This site on the restriction system protein Mrr-like N-terminal domain-containing protein posed a mixed chemical problem. A binder had to cover exposed leucine, phenylalanine and tryptophan side chains while accommodating the acids, bases and backbone groups around them, which are costly to bury without a partner.

Target sequence: MTDSPDWTWQDGWILMSLFLAHGESGAALHEIIAMADATNHAIPTPKELNSAFTKFTQRDLVEVIDERYVLAAEHLPGIKKAHDGRGGLFKSSDKGCKWLSKANLTLSNDRVIELSDTEVTAAYWQYRKESEQRKPR

Starting nanobody: QVQLQESGGGLVQAGGSLRLSCAASGYKGVRGPMGWYRQAPGKEREFVAAITSDGYTDYADSVKGRFTISRDNAKNTVYLQMNSLKPEDTAVYYCAAAKKYGTDDLYWGQGTQVTVSS

Predicted complex (target, then binder):
């Protein structure tokens, strides 16, 4: 089943924040939020996160394993190529949105990601706590 | 409004080093990425390096291993250490800083000339 949703700039922002935060075992929500804030001066809302992650998960782009968001290995080379394109880090969100628009990802399930306001707030505070612990004195 | 002031450009022989600085001033400090683009005569402006406020760095392939970007958040200043300079690094170097949510618009400095002679 093929589906081409309306990909938004915010979807690109969240995709690339996940990609840039992505370690060997994906990224935790607070790490994704930290990278989103670092790249764009903003904290994603629960609505923005849920919309993006639901679309990603329904198309097997992202899997949630042990509270970590894992990008499908088959897509990592293409996402990296998009990231390495013109404009560097400054154009990351636009490049992510363009990649999503061209990827022709196949709708394969109806799973829904429903992060609560409380969960997002907790992740934000964990990001802030870790940021404060890294500041030199 | 944010204003970006570059310094540290000049003439250097190939193999040499330069250190560029960019100080940001404005009503609020710059919280998003800061970094550098460059433009050689007759060419499009190209990305060189960027750093986020939490220290994540990104470099163009052509400068990896030779250039190092760093940031002093207290001074709202970003630095570019350029080692092993080559004549093809000759360009005007522009400081850039991310503007705001929902756009990829940038603040720009006025540029500083770097000239690498052989």
């Amino acid at each position: 089943m093929t589906d081409s949703p309306d990909w938004t700039w915010q979807d690109g922002w969240i995709l690339m924040s996940l990609f840039l935060a992505h370690g060997e075992s994906g990224a935790a929500l607070h790490e994704i939020i930290a990278m989103a804030d670092a790249t764009n001066h903003a904290i994603p809302t629960p609505k923005e996160l849920n919309s993006a992650f639901t679309k990603f998960t329904q198309r097997d782009l992202v899997e949630v394993i042990d509270e970590r968001y894992v990008l499908a290995a088959e897509h990592l080379p293409g996402i990296k190529k998009a990231h390495d394109g013109r404009g560097g880090l400054f154009k990351s969100s636009d490049k992510g949105c363009k990649w999503l628009s061209k990827a022709n990802l196949t709708l394969s399930n109806d799973r829904v990601i429903e992060l609560s306001d409380t969960e997002v707030t907790a992740a934000y505070w964990q990001y802030r706590k870790e940021s404060e612990q890294r500041k030199p004195r | 409004q944010v204003q970006l002031q570059e310094s540290g450009g000049g003439l250097v022989q190939a193999g040499g080093s330069l250190r560029l600085s960019c100080a940001a001033s404005g009503y609020k400090g710059v919280r998003g990425p800061m970094g550098w683009y460059r433009q050689a005569p007759g060419k499009e402006r190209e990305f060189v390096a960027a750093i986020t406020s939490d220290g994540y760095t990104d470099y163009a392939d052509s400068v990896k291993g030779r250039f190092t970007i760093s940031r002093d958040n207290a001074k709202n200043t970003v630095y570019l250490q350029m080692n092993s300079l080559k004549p093809e690094d000759t360009a005007v170097y522009y400081c850039a800083a991310a503007k705001k949510y929902g756009t990829d618009d940038l603040y720009w400095g006025q540029g500083t000339q770097v000239t690498v002679s052989s």

All structures and binding effects were computed, and would need confirming by experiment. Numbering runs sequentially along each chain, and residues belong to the nanobody unless labelled as the target's.

At the start, P33, Y37, F47, A50, A96 and L106 surrounded target F90, while Y101 lay against target W9 and W13. Each mutant was made from, and compared with, the working design, meaning the best one so far.

## R31E and D104Q

All told, the R31E/D104Q mutant was predicted to bind more weakly, and was dropped. Reversing the charge in CDR1 removed the salt bridge to target D37, although E31 hydrogen-bonded to target H41. In CDR3, Q104 lost the backbone hydrogen bond to target K91 and rested on target W9, while Y101 lost its bond to target Q10. Removing a negative charge near target D94 apparently did not compensate.

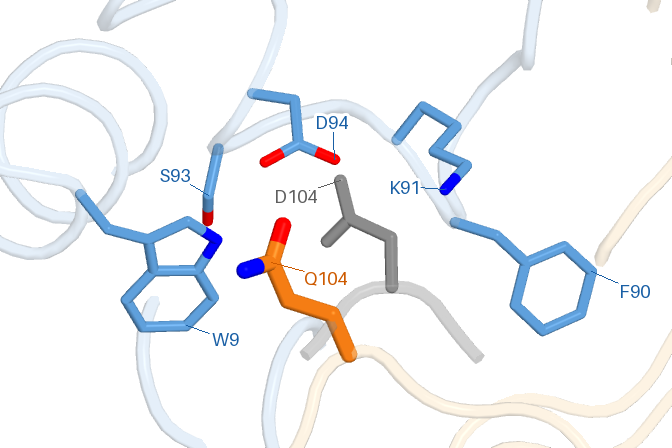
D104Q, with the old side chain in gray, the new in orange, and target W9, K91 and D94 among the residues in blue. Here and below, any dashes link polar atoms that lie close in one sampled model; some don't hold up in repeat predictions, and the text doesn't count them.

## G35S and Y101A

G35S with Y101A was a heavy loser for predicted binding, and was discarded. No reliable bound arrangement emerged. Alanine lacked the ring that had covered target W9, W13 and A42, and the hydroxyl suited to target Q10 and E48. Serine added bulk where G35, in CDR1, had grazed target F90.

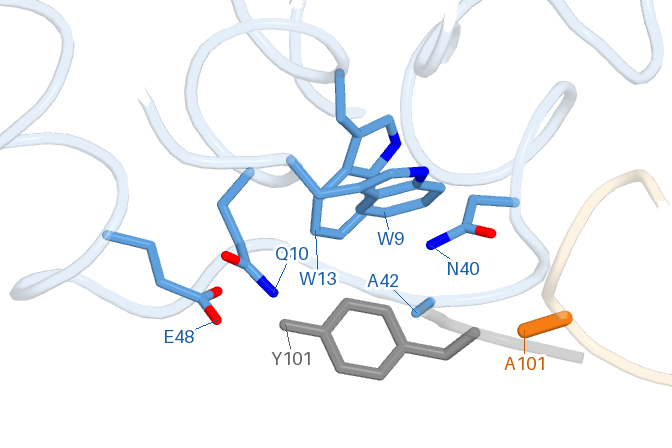
Y101A beside target W9, Q10, W13 and E48.

## R31L and P33L

Predicted affinity for the R31L/P33L mutant fell sharply, so the working design stood. Leucine could not replace the salt bridge from R31 to target D37, and P33 had fitted against target A38, T39, L89 and F90. The complex was too uncertain to show which CDR1 swap mattered more.

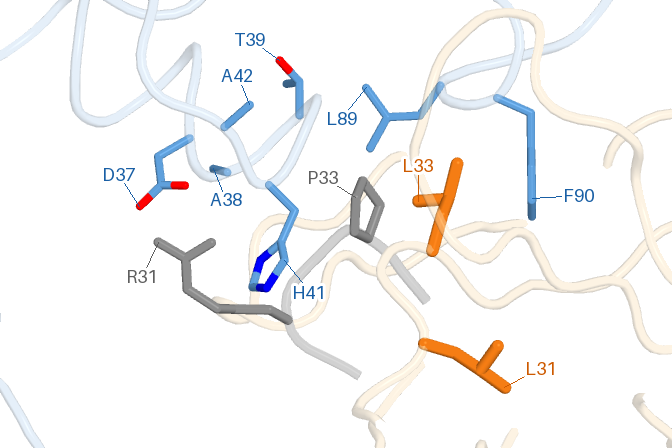
R31L and P33L near target D37, H41, L89 and F90.

## D54G and Y101G

With D54G and Y101G, the modelled interface bound worse, and neither swap was kept. D54, in CDR2, had only brushed target A38, and G54 made no lasting contact. G101 gave up the tyrosine's packing and hydrogen bonds for a faint touch on target N40, making it the likelier cause.

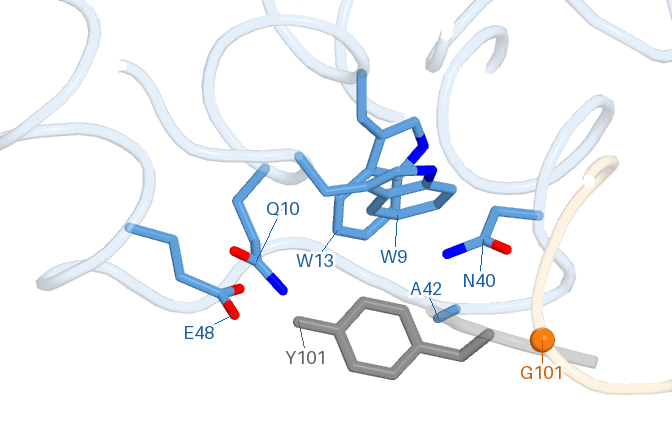
Y101G with target W9, W13, N40 and E48.

## G35W and A50Y

Binding of the G35W/A50Y mutant was predicted to be severely impaired, and it was set aside. A50, in CDR2, had sat against target L89 and F90, with G35 at the edge of that phenyl ring. Two large aromatics may have filled the space it needed, though no dependable structure confirmed this.

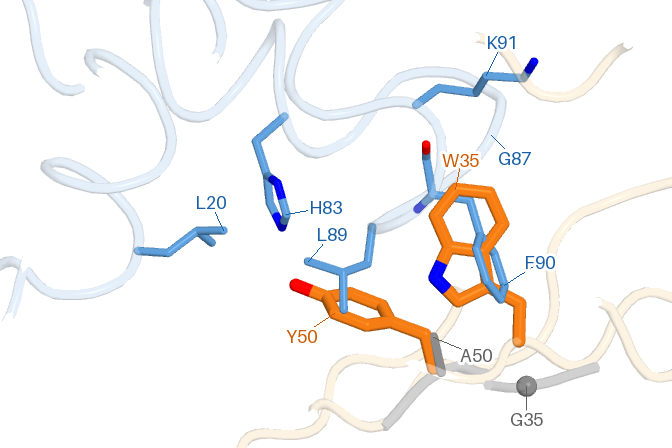
G35W and A50Y laid onto the earlier design's pose, near target L89 and F90.

## R31E and A97P

Overall, the R31E/A97P mutant was expected to bind far more weakly, and was not retained. It could not be placed confidently on the target. Glutamate plausibly repelled target D37, the arginine's former partner. Proline may also have distorted the base of CDR3, where A97 had lightly touched target F90.

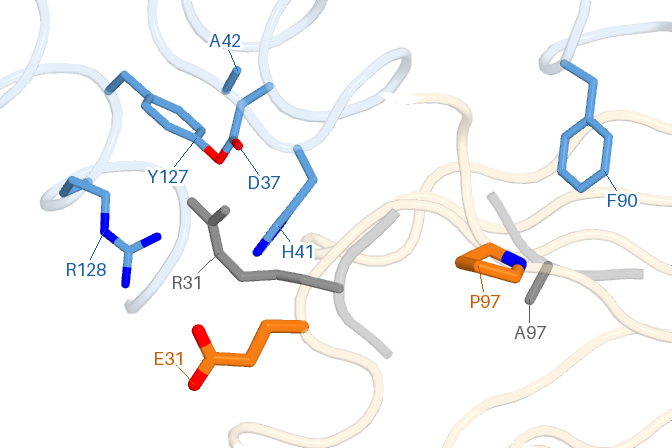
R31E and A97P with target D37, H41 and F90.

## G35T and Y101L

G35T with Y101L lost badly in predicted binding, leaving the working design unchanged. Threonine added a branched side chain near target F90. Leucine kept some hydrophobic surface for target W9 and W13, but had neither a ring nor a hydroxyl. The new contacts could not be established.

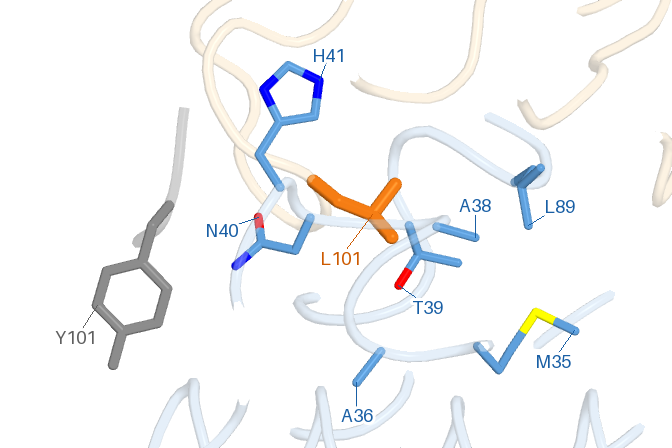
Y101L laid onto the earlier design's pose, with target A38, T39, N40 and H41.

## G35V and T52V

Predicted affinity dropped steeply for the G35V/T52V mutant, which was rejected. Its placement was uncertain. T52, in CDR2, had leaned on target A38, and valine preserved its shape while removing its hydroxyl. Crowding between V35 and target F90 seemed the more probable problem, although the swaps were not separated.

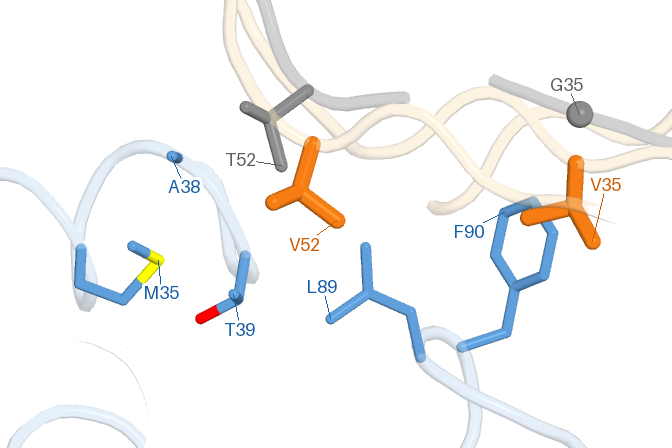
G35V and T52V laid onto the earlier design's pose, near target A38, L89 and F90.

## G35R and Y56E

For the G35R/Y56E mutant, computed binding was much worse, and the starting sequence remained the working design. Y56, in CDR2, had covered target L20, M35 and L89, while G35 bordered target F90. Both swaps brought charge to nonpolar surroundings, possibly explaining why no convincing complex appeared.

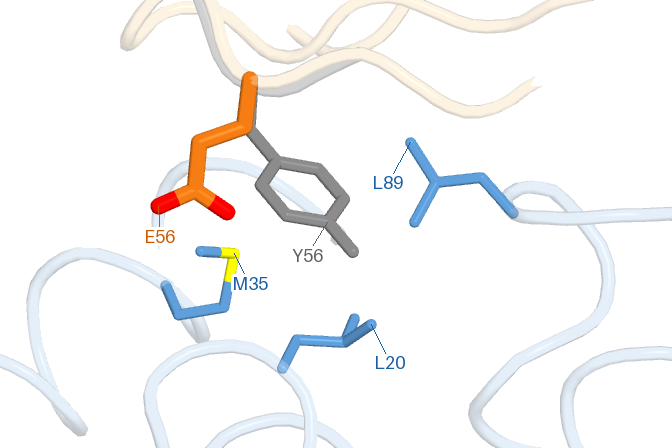
Y56E laid onto the earlier design's pose, beside target L20, M35 and L89.

## P33L and A98K

In predicted binding, the P33L/A98K mutant was greatly improved, and it became the working design. L33 kept the proline's contacts with target L89 and F90 but not those with target A38 and T39. In CDR3, A98 had scarcely reached target F90, whereas K98 lay against it and hydrogen-bonded to target N40. Lysine's long hydrocarbon stem and polar tip probably suited this boundary. D104 also gained a bond to the backbone of target S93, while Y56 left target L20.

Neither swap could be credited alone. The earlier setback with P33L may have reflected its partner R31L or the absence of K98.

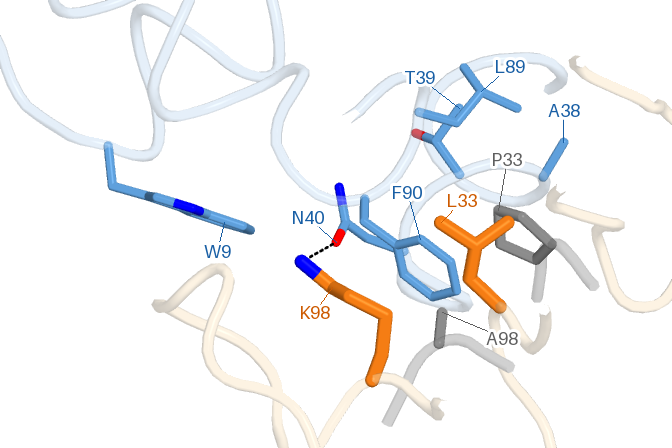
P33L and A98K with target N40, L89 and F90.

## G32W and D104L

On balance, the G32W/D104L mutant was predicted to bind more weakly, and was dropped. In CDR1, W32 turned a marginal contact with target H41 into packing and a hydrogen bond, but R31 lost its hold there. L104 forfeited the aspartate's hydrogen bonds to target W9, K91, S93 and D94, and K98 came away from target F90. That polar network seemed worth more than relief from the like charge of target D94.

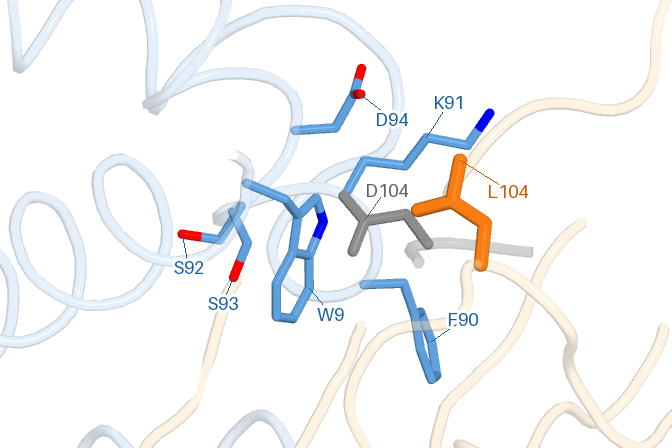
D104L beside target W9, K91, S93 and D94.

## G32A and S53Y

G32A with S53Y was a winner for predicted binding, and both swaps joined the working design. G32 and the CDR2 residue S53 had each skimmed target H41, and neither replacement touched the target consistently, so direct contacts did not explain the gain. Elsewhere, D54 gained a hydrogen bond to target S131, and R31 recovered the salt bridge to target D37 seen at the start, despite nearing the positive target R128. The swaps may have repositioned their loops.

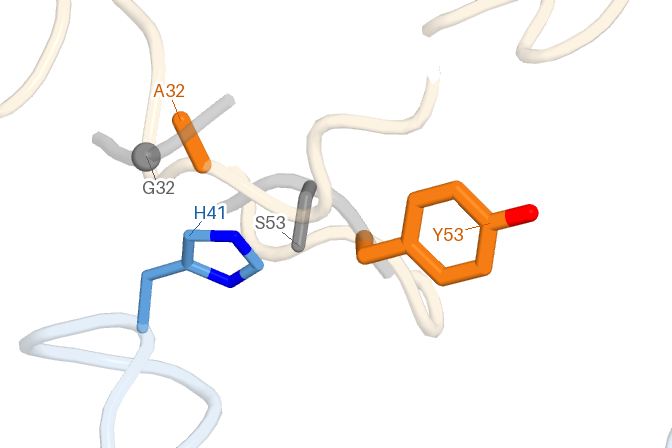
G32A and S53Y with target H41.

## L33I and D58G

Predicted affinity went down for the L33I/D58G mutant, so it was not carried forward. Isoleucine still met target L89 and F90. Glycine, however, lost the CDR2 aspartate's hydrogen bond to the backbone of target L89 and most of its packing there, a plausible source of the decline. A50 gained contact with that leucine, but D54 lost its bond to target S131.

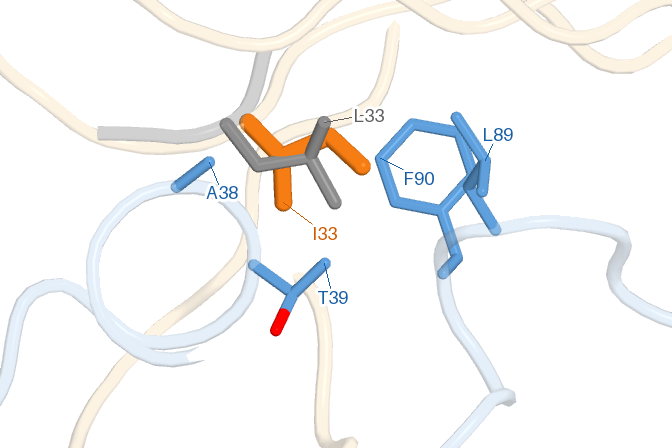
L33I near target A38, T39, L89 and F90.

## K98Q and G102K

With K98Q and G102K, both in CDR3, the modelled interface bound worse, and the working design stood. Q98 rested on target N40 and hydrogen-bonded to the backbone of target T39, but no longer covered target F90. K102 made fuller contact with target W9 than glycine had. Meanwhile, hydrogen bonds from Y101 to target E48 and from D104 to target K91 disappeared, suggesting a less favorable seating of the loop.

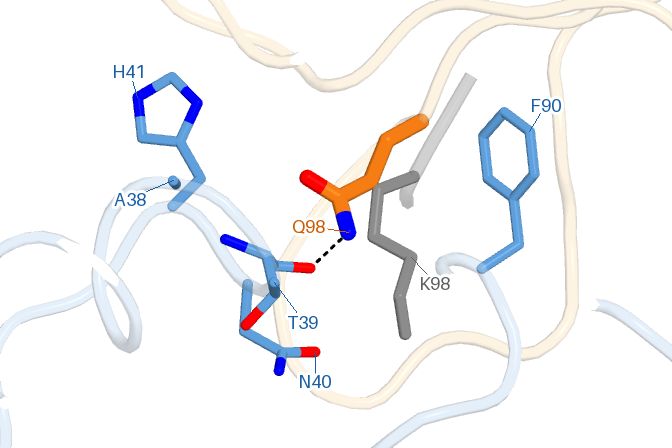
K98Q with target T39, N40 and F90.

## D58L and T103I

Computed binding of the D58L/T103I mutant was greatly impaired, and it was discarded. L58 still lay against target L89 but lost the hydrogen bond to its backbone. In CDR3, T103 had grazed target W9 and N40, and I103 grazed only the tryptophan. An unsatisfied backbone group may have outweighed new contacts from Y37 to target G87 and from K98 to target N40, though the contacts did not fully explain so large a loss.

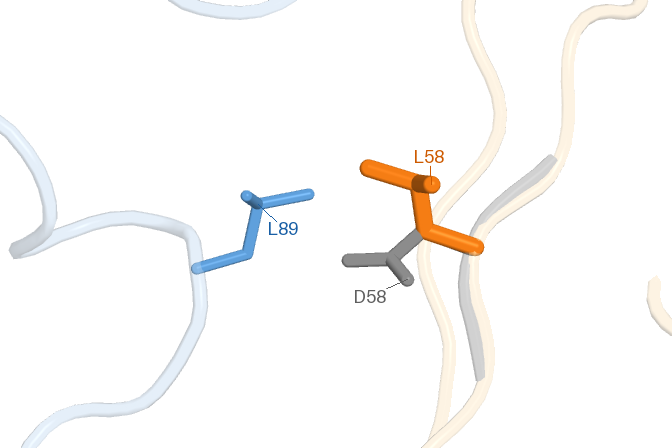
D58L beside target L89, with the old binder laid onto the new pose.

## What the target favored

The best design carried G32A, P33L, S53Y and A98K. It had a confidently modelled interface and was predicted to bind far better than the start.

Final sequence: QVQLQESGGGLVQAGGSLRLSCAASGYKGVRALMGWYRQAPGKEREFVAAITYDGYTDYADSVKGRFTISRDNAKNTVYLQMNSLKPEDTAVYYCAAKKKYGTDDLYWGQGTQVTVSS

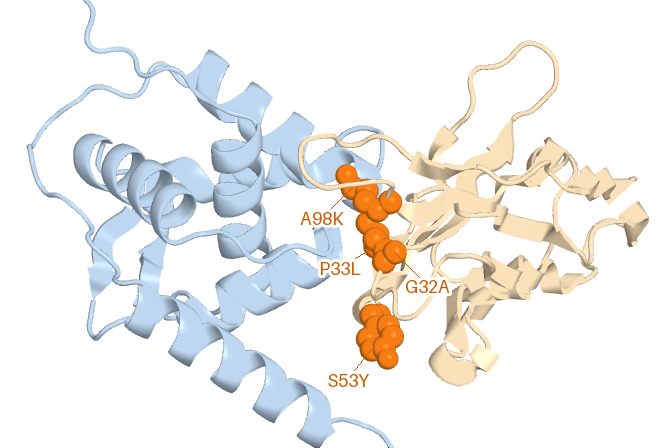
The final complex, with the target in pale blue, the binder in pale orange and side chains that differ from the start as orange spheres.

The predictions favored a nonpolar cradle for target L89 and F90, built from L33, Y37, F47, A50, Y56, A96 and L106. At its rim, position 98 appeared best served by a long side chain with a polar tip that reached target N40. They also favored leaving room inside: every mutant that enlarged G35 fared far worse, although each carried a second swap.

Around the cradle, the predictions favored specific partners: arginine at 31 for target D37, aspartate at 58 for the backbone of target L89, and aspartate at 104 for target W9 and the backbone near target D94. Tyrosine at 101 supplied both aromatic packing and hydrogen bonds. A32 and Y53 seemed to help indirectly, with D54 ultimately engaging target S131 and R134.

Because all swaps came in pairs, these preferences remained inferences. Together they argued against crowding or charging the cradle's interior, removing the ring at 101, and trading hydrogen-bonding side chains for purely hydrophobic ones.